The target is an ANTAR domain-containing protein from Streptomyces.

Target sequence: MSAELERLRAENRQLHEAVTSHAVVDQAIGVLVALGRISPTDGFAVLRQVSQHTNIKLSALAECILQHGRGADLPGPVQTELLTALKERFVPTGLFDKSGDAAAWIR

Starting minibinder: MSESLLESFRAWHWIMRLAIKQGLKSKNPRESLEETIRENDAVTAAYIRLIRRSKDLSEEEKEEAIAKIKAMNRSIRELAEELMEEAEEEEEQ

Predicted complex (target, then binder):
């Protein structure tokens, strides 16, 4: 009974930590959706890609994204990989003529 | 529709701000920032063209959206120049 109670308490702490970590990741996805105008599915894919390329845990990366949404600068490695991941997914503008009348619009 | 196009360009604007900060740390910062400005100019021109061709916007709405997009493009150019100038001053010290 004492050993079973200890096991259940440890499991409860792990479940609570998982829920908290998922909440932070979901919040970071929301920041990416708002700033990057991407789907929630793409937002998670961006986070996963950046996490894999930087070797930063997903929840820690999510905290960086949340702080960035509040105005903080991103760590250099995160910024580099985030830029890459976002540009890869900004395909709609790549379908338009990039050689448009840039000089004409300045007037 | 104008909100969708403008919001899409706001996402591009955020991407360009990230690109400027990355370019300042590259091996050739000036070349990198000039390339970012050219890319932003091309995308800006494409969005302006798309807005001008819209059948869902009044002429007043088109003018307003284009003005906002042009302001965002100018701010990217100004940011790039400001940060490059600051980086060059720090290098001299």
């Amino acid at each position: 009974m004492s050993a079973e109670l200890e096991r259940l308490r440890a499991e409860n702490r792990q479940l609570h930590e998982a829920v908290t970590s998922h909440a932070v990741v979901d919040q970071a996805i929301g920041v990416l959706v708002a700033l990057g105008r991407i789907s929630p599915t793409d937002g998670f894919a961006v986070l996963r890609q950046v996490s894999q390329h930087t070797n930063i845990k997903l929840s820690a990366l999510a905290e960086c994204i949340l702080q960035h949404g509040r105005g903080a600068d991103l760590p250099g490695p995160v910024q580099t990989e985030l830029l890459t991941a976002l540009k890869e997914r900004f395909v709609p503008t790549g379908l338009f003529d990039k050689s448009g009348d840039a000089a004409a619009w300045i007037r | 529709m104008s909100e969708s196009l403008l919001e899409s360009f706001r996402a591009w604007h955020w991407i360009m701000r990230l690109a400027i900060k990355q370019g300042l740390k590259s091996k050739n910062p000036r070349e990198s920032l000039e390339e970012t400005i050219r890319e932003n100019d091309a995308v800006t021109a494409a969005y302006i063209r798309l807005i001008r061709r819209s059948k869902d916007l009044s002429e007043e709405e088109k003018e307003e959206a284009i003005a906002k997009i042009k302001a965002m493009n100018r701010s990217i150019r100004e940011l790039a120049e400001e940060l490059m100038e600051e980086a060059e001053e720090e290098e001299e010290q």

All structures and outcomes here are computed predictions, with no experiment to confirm them.

The first trial is S8T+W14Y, both in the binder's first helix. S8 only grazes target F90, while W14 lies against target L35, G36, L82 and L86 and hydrogen-bonds to H68. Following these mutations, the target is predicted to be bound worse than by the starting design, which remains the incumbent. The variant has no reliable placement, so we cannot tell which mutation does the damage.

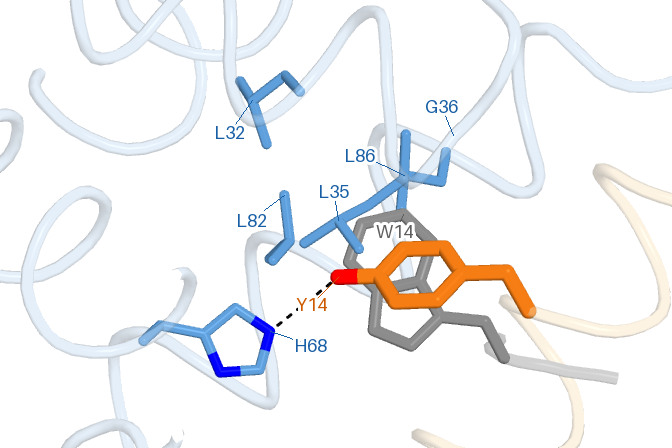
W14Y, with the old side chain in gray, the new one in orange, and target residues including L35, H68, L82 and L86 in blue. Dashes in these pictures mark polar contacts in a single prediction; some don't hold up in repeat predictions, and the text doesn't count them.

Trial 2, L18G+R49G, removes a first-helix leucine that touches target L82 and a second-helix arginine with no lasting target contact. Relative to the incumbent, the pair probably binds far worse. No dependable pose emerges. Losing a hydrophobic contact could explain that, as could putting flexible glycines into two helices.

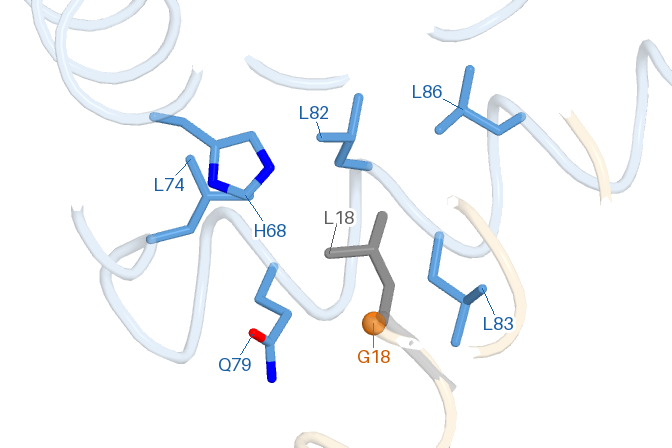
L18G laid onto the earlier pose, near target L74, L82, L83 and L86.

Trial 3 is W12L, at a first-helix tryptophan resting on target F90. With this mutation, predicted binding weakens sharply. The complex becomes too uncertain to inspect, but I suspect leucine cannot replace the broad aromatic surface that the indole offers the phenylalanine.

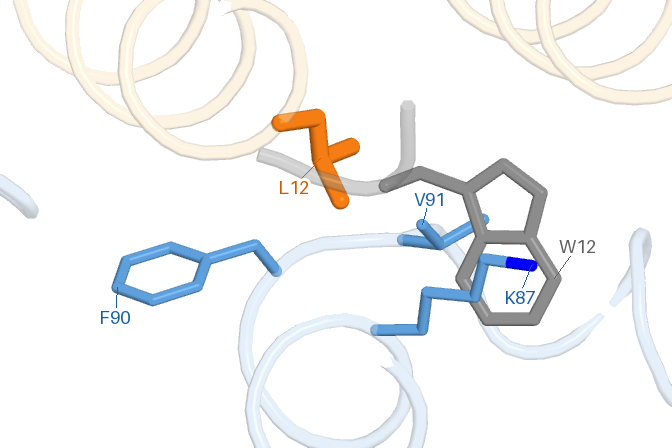
W12L beside target K87, F90 and V91.

Trial 4, W14I+Y47L, replaces the tryptophan bonded to target H68 and a second-helix tyrosine that brushes target F90. Following the change, the target is expected to be bound about as well as by the incumbent, which stays. The binder shifts: I14 touches only target L35, and binder K21 loses its salt bridge to target D73. Meanwhile L47 meets target P92 and W105, and binder L5 and S8 reach target L95, P92 and T93, perhaps offsetting the losses.

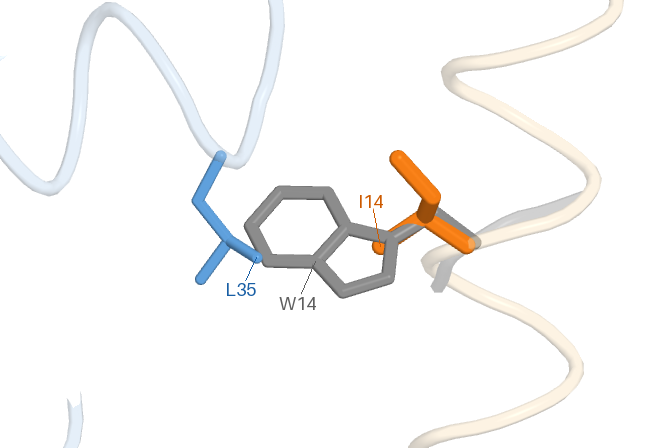
W14I beside target L35, with the old binder laid onto the new pose.

Trial 5 is S8E+I15M. S8 sits at the edge of target F90, and I15, also in the first helix, contacts target L86, K87 and F90. Relative to the incumbent, this variant is predicted to bind better, and it takes over. E8 lies against target P92 and hydrogen-bonds to both the backbone and side chain of T93. M15 extends to target L83, which binder A19 lets go. Either the new hydrogen bonds or methionine's reach could be responsible.

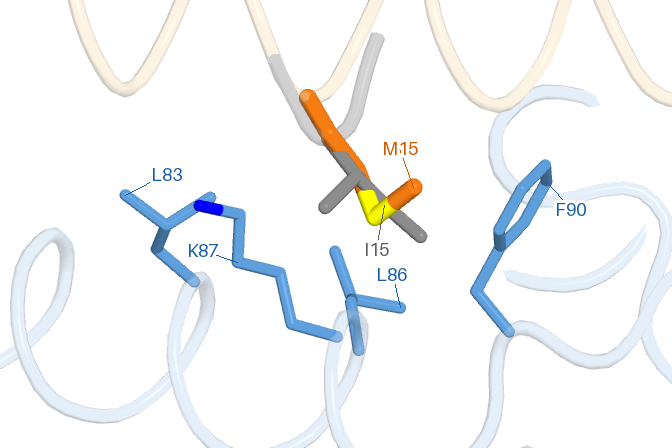
I15M among target L83, L86, K87 and F90.

Trial 6 makes Q22E, farther along the first helix, where the glutamine touches target T80. With Q22E, modelled binding improves, and the mutation is kept. E22 hydrogen-bonds to target Q79 and T80 and leans on L83, while binder K25 gains hydrogen bonds to target T80 and the G76 backbone. The carboxylate is a good acceptor for this polar patch, and it may also help orient the lysine one turn away.

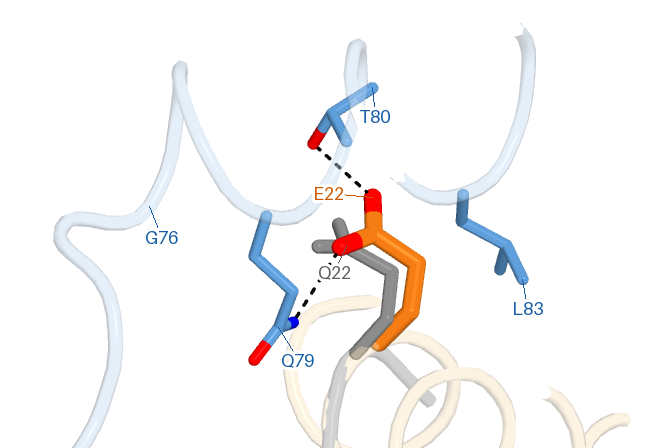
Q22E with target G76, Q79, T80 and L83.

Trial 7 is A11G+W14Y. A11, in the first helix, sits against target G36 and R37, and W14 spans target H68 and the nearby leucines. Following these mutations, the target is predicted to be bound better, and this becomes the incumbent. Y14 keeps the H68 hydrogen bond and the contacts with target L35, L82 and L86, while G11 hardly touches. Binder R10 now reaches target R37, and binder L18 reaches target L83. Since W14Y fared worse alongside S8T, context seems to matter; removing the methyl may let the helix settle around the smaller ring.

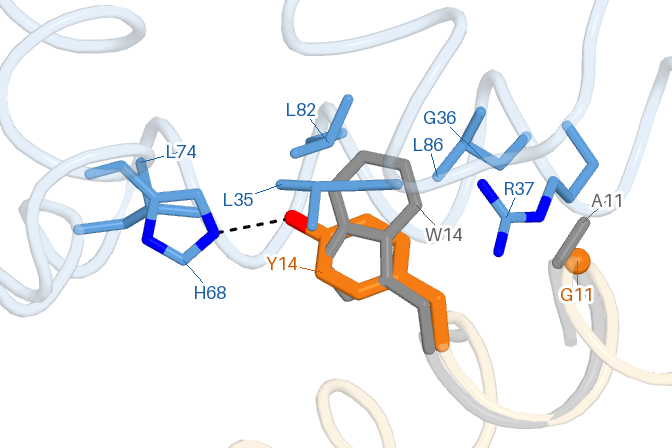
A11G+W14Y against target L35, G36, R37, H68, L82 and L86.

Trial 8, E7D+W12L, shortens the first-helix glutamate that forms a salt bridge with target R37 and replaces the tryptophan on target F90. Relative to the incumbent, it probably binds far worse. There is no trustworthy pose, though the earlier result for W12L suggests that mutation could suffice.

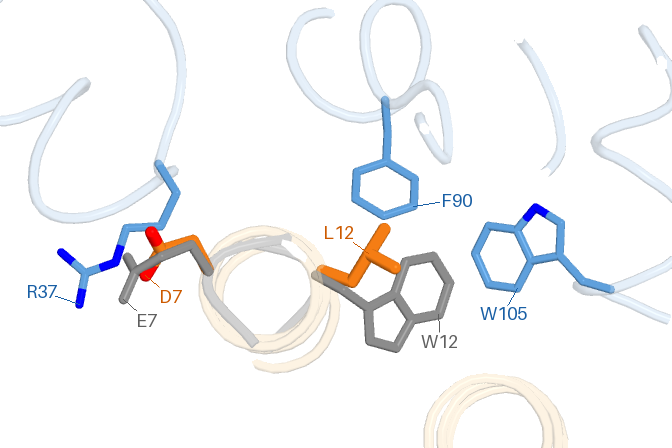
E7D+W12L laid onto the earlier pose, with target R37, F90 and W105.

Trial 9, E7K+E22D, reverses the charge facing target R37 and shortens the acid bonded to target Q79 and T80. With both changes, computed binding weakens. K7 touches R37 but cannot form the salt bridge, and D22 holds T80 while losing Q79 and L83. Charge repulsion and shorter reach are both plausible causes.

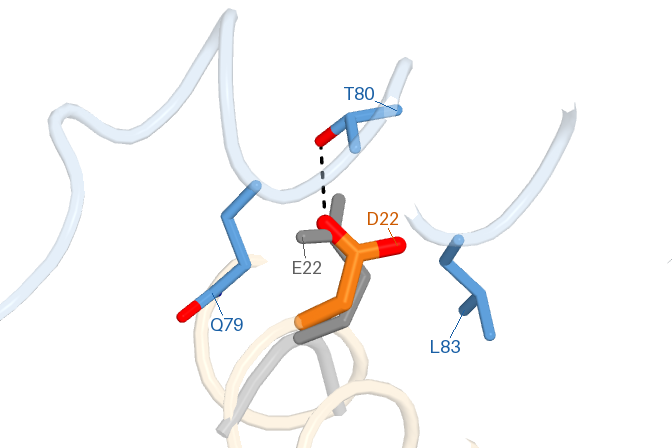
E22D near target Q79, T80 and L83.

Trial 10, M15I, restores the original residue where methionine touches target L83, L86, K87 and F90. Following the reversion, the target is expected to be bound about equally well, and M15 stays. I15 gives up L83, but binder A19 recovers it. This suggests that S8E supplied most of the gain in trial 5.

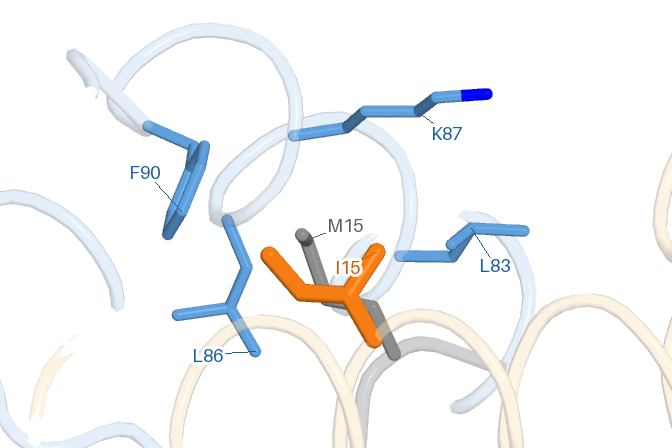
M15I among target L83, L86, K87 and F90.

Trial 11 is R10I, at a first-helix arginine lying against the like-charged target R37. Relative to the incumbent, it probably binds the same, and it is not adopted. I10 still touches R37, so the apparent repulsion seems to cost little, perhaps because solvent screens it.

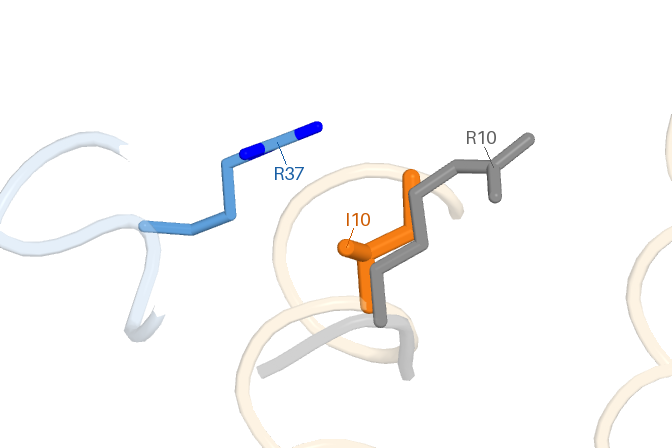
R10I beside target R37.

Trial 12, V43K, changes a second-helix valine in contact with target W105. With the lysine, predicted binding holds steady, and the incumbent stands. K43 only skims target F90 and P92; binder L50 leaves target L95, while binder L5 finds target T93. The valine's contact appears dispensable.

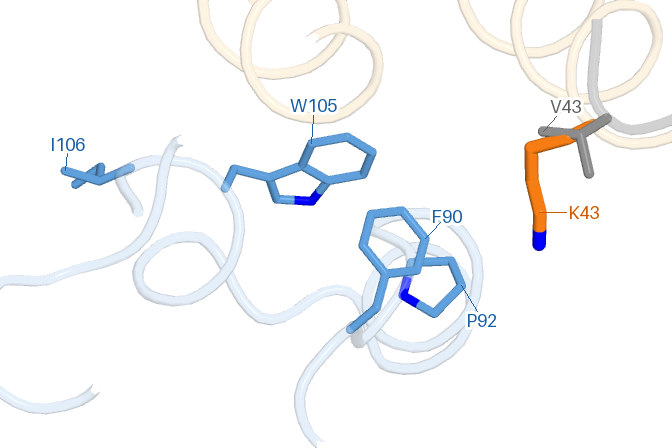
V43K with target F90, P92, W105 and I106.

Trial 13 applies W12L alone to the present incumbent, whose tryptophan still rests on target F90. Following the mutation, the target is predicted to be bound far worse. Again the binder finds no convincing placement, so the gains made elsewhere apparently cannot cover for this ring.

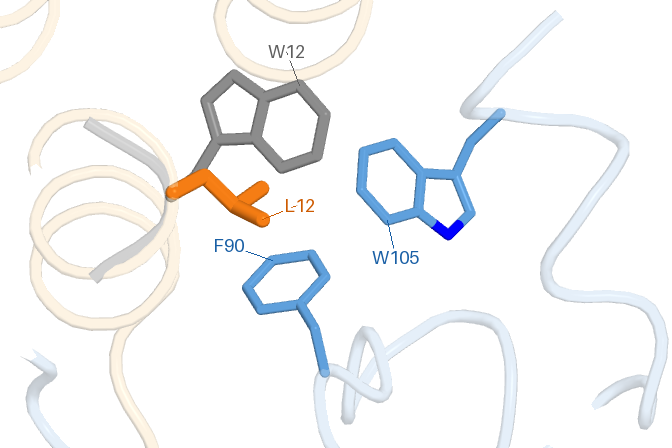
W12L laid onto the earlier pose, near target F90 and W105.

Trial 14, M15I+A46E, replaces the methionine that reaches target L83 and a second-helix alanine touching target W105. Relative to the incumbent, the pair probably binds the same, and neither is kept. Binder A19 again takes up L83, binder W12 adds target K87, and E46 lies along target L95 and W105. Its methylenes may provide the contact while its charge stays solvated.

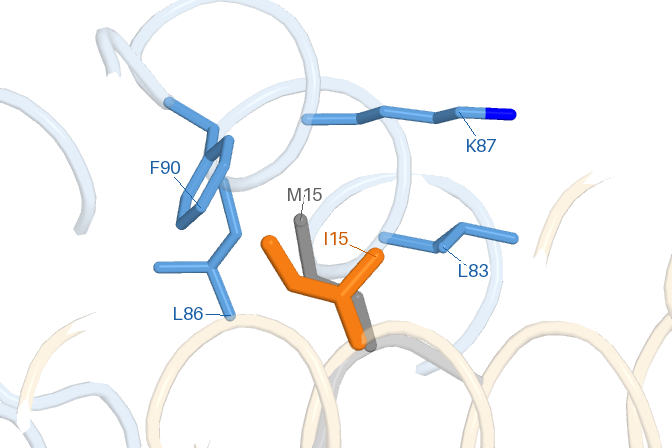
M15I with target L83, L86, K87 and F90.

Trial 15 is E7D+M15I, altering the salt-bridge partner of target R37 and the same methionine. With these mutations, modelled binding holds steady, leaving the incumbent in place. D7 preserves the bridge, and binder W12, A19 and Y47 pick up target K87, L83 and F90, respectively. Either acid seems to serve, which further implicates W12L in trial 8.

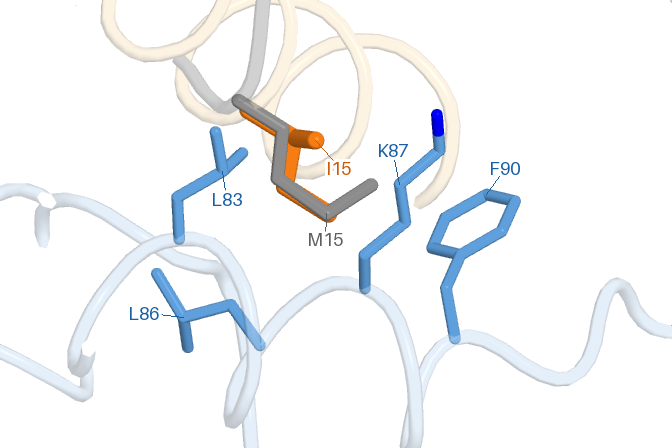
M15I facing target L83, L86, K87 and F90.

Trial 16 is M15F+K25T. M15 lies among target L83, L86, K87 and F90, and K25, late in the first helix, hydrogen-bonds to target G76 and T80. Following these mutations, the target is expected to be bound far worse than by the incumbent. F15 keeps the same neighbours, but T25 makes no stable contact and the binder shifts. Binder E8 loses its bond to the target T93 backbone, and binder A45 replaces A46 on target W105. The rigid ring may displace the helix, the lysine's bonds may be missed, or both.

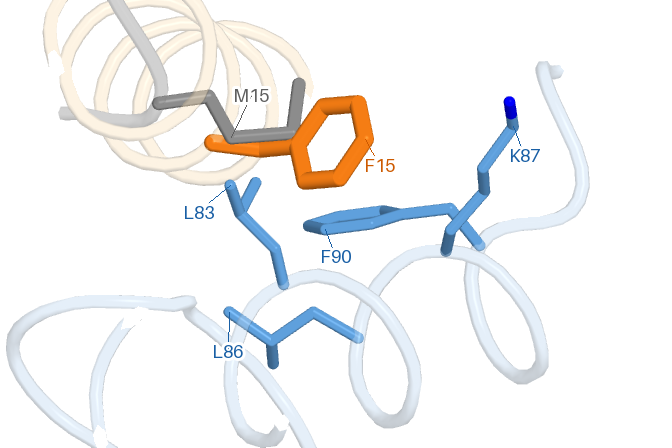
M15F among target L83, L86, K87 and F90.

Trial 17, E31G, removes a second-helix side chain that has no persistent contact with the target. Relative to the incumbent, it probably binds the same, and E31 stays. G31 is equally uninvolved, and although binder A46 slips off target W105, that seems to matter little.

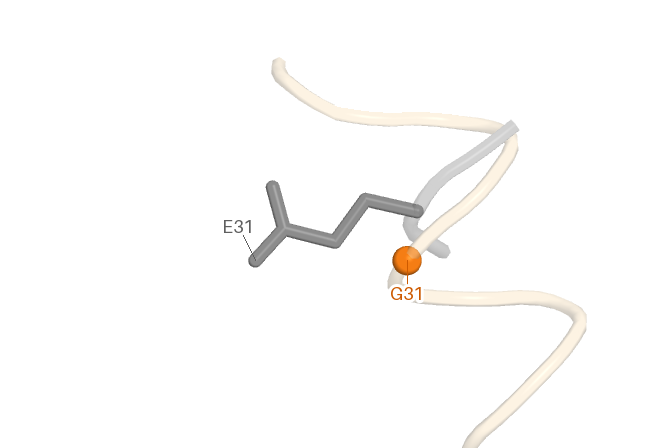
E31G, with no target residue close enough to draw.

Trial 18 is E8L+L18Y. E8 touches target P92 and hydrogen-bonds to T93, while L18 sits against target L82 and L83. With this pair, predicted binding weakens greatly. No pose is firm enough to read. Leucine's side chain cannot make the glutamate's hydrogen bonds, and tyrosine may be too bulky at position 18, but the effects cannot be separated.

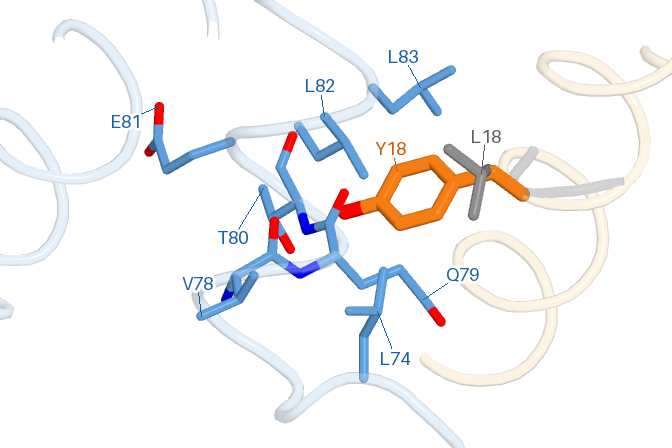
L18Y laid onto the earlier pose, near target L74, Q79, L82 and L83.

Trial 19 tests A46E by itself, at the alanine next to target W105. Following the mutation, the target is predicted to be bound about as well as by the incumbent, which is retained. E46 touches target L95 as binder L50 leaves it, and binder L5 and E8 gain target T93 and F90, respectively. Contacts on this flank look interchangeable.

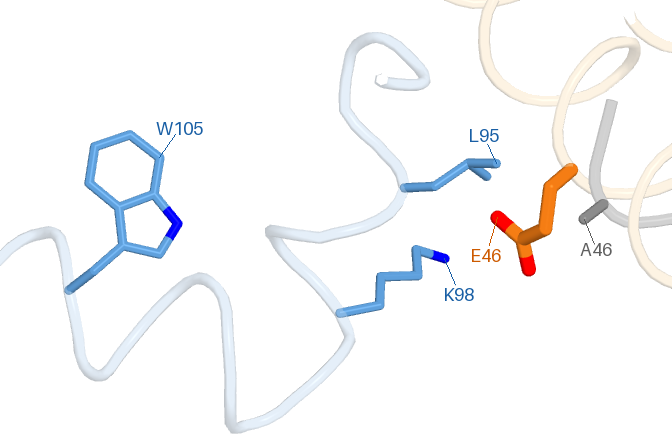
A46E with target L95, K98 and W105.

The best design is therefore the one from trial 7, S8E+A11G+W14Y+I15M+Q22E, which has a confidently modelled interface and is predicted to bind far better than the start.

Final sequence: MSESLLEEFRGWHYMMRLAIKEGLKSKNPRESLEETIRENDAVTAAYIRLIRRSKDLSEEEKEEAIAKIKAMNRSIRELAEELMEEAEEEEEQ

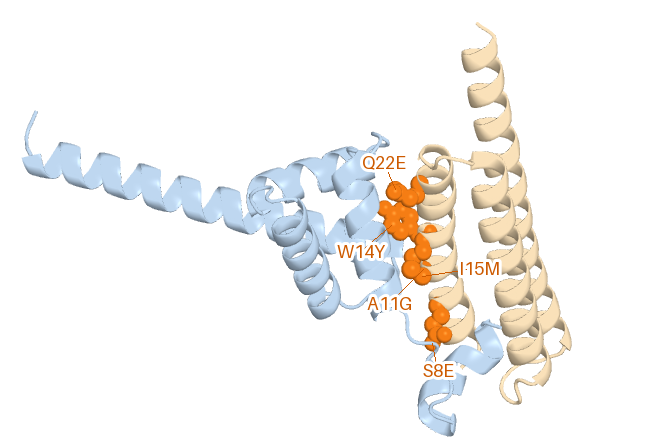
The final complex, with the target pale blue, the binder pale orange, and side chains that differ from the start as orange spheres.

The predictions favor a binder whose first helix carries the interface, with a hydrophobic middle and polar anchors at both ends. In the middle, the clearest requirement is W12 against target F90. Position 14 does well with an aromatic that hydrogen-bonds to target H68, best seen as tyrosine paired with G11. Methionine or isoleucine suits position 15, and leucine at 18 covers target L82 and L83.

At one end, the favored residues are an acid at 7 for target R37 and glutamate at 8 for target T93. At the other, they are glutamate at 22 for target Q79 and T80, with K25 bonding alongside. Binder positions 10, 31, 43 and 46 tolerate the substitutions tried, without gain.

Above all, the predictions argue against leucine at 12. On the less certain evidence of paired mutations, they also disfavor glycine or tyrosine at 18, phenylalanine at 15, and changes that strip the polar contacts from 7, 8, 22 or 25.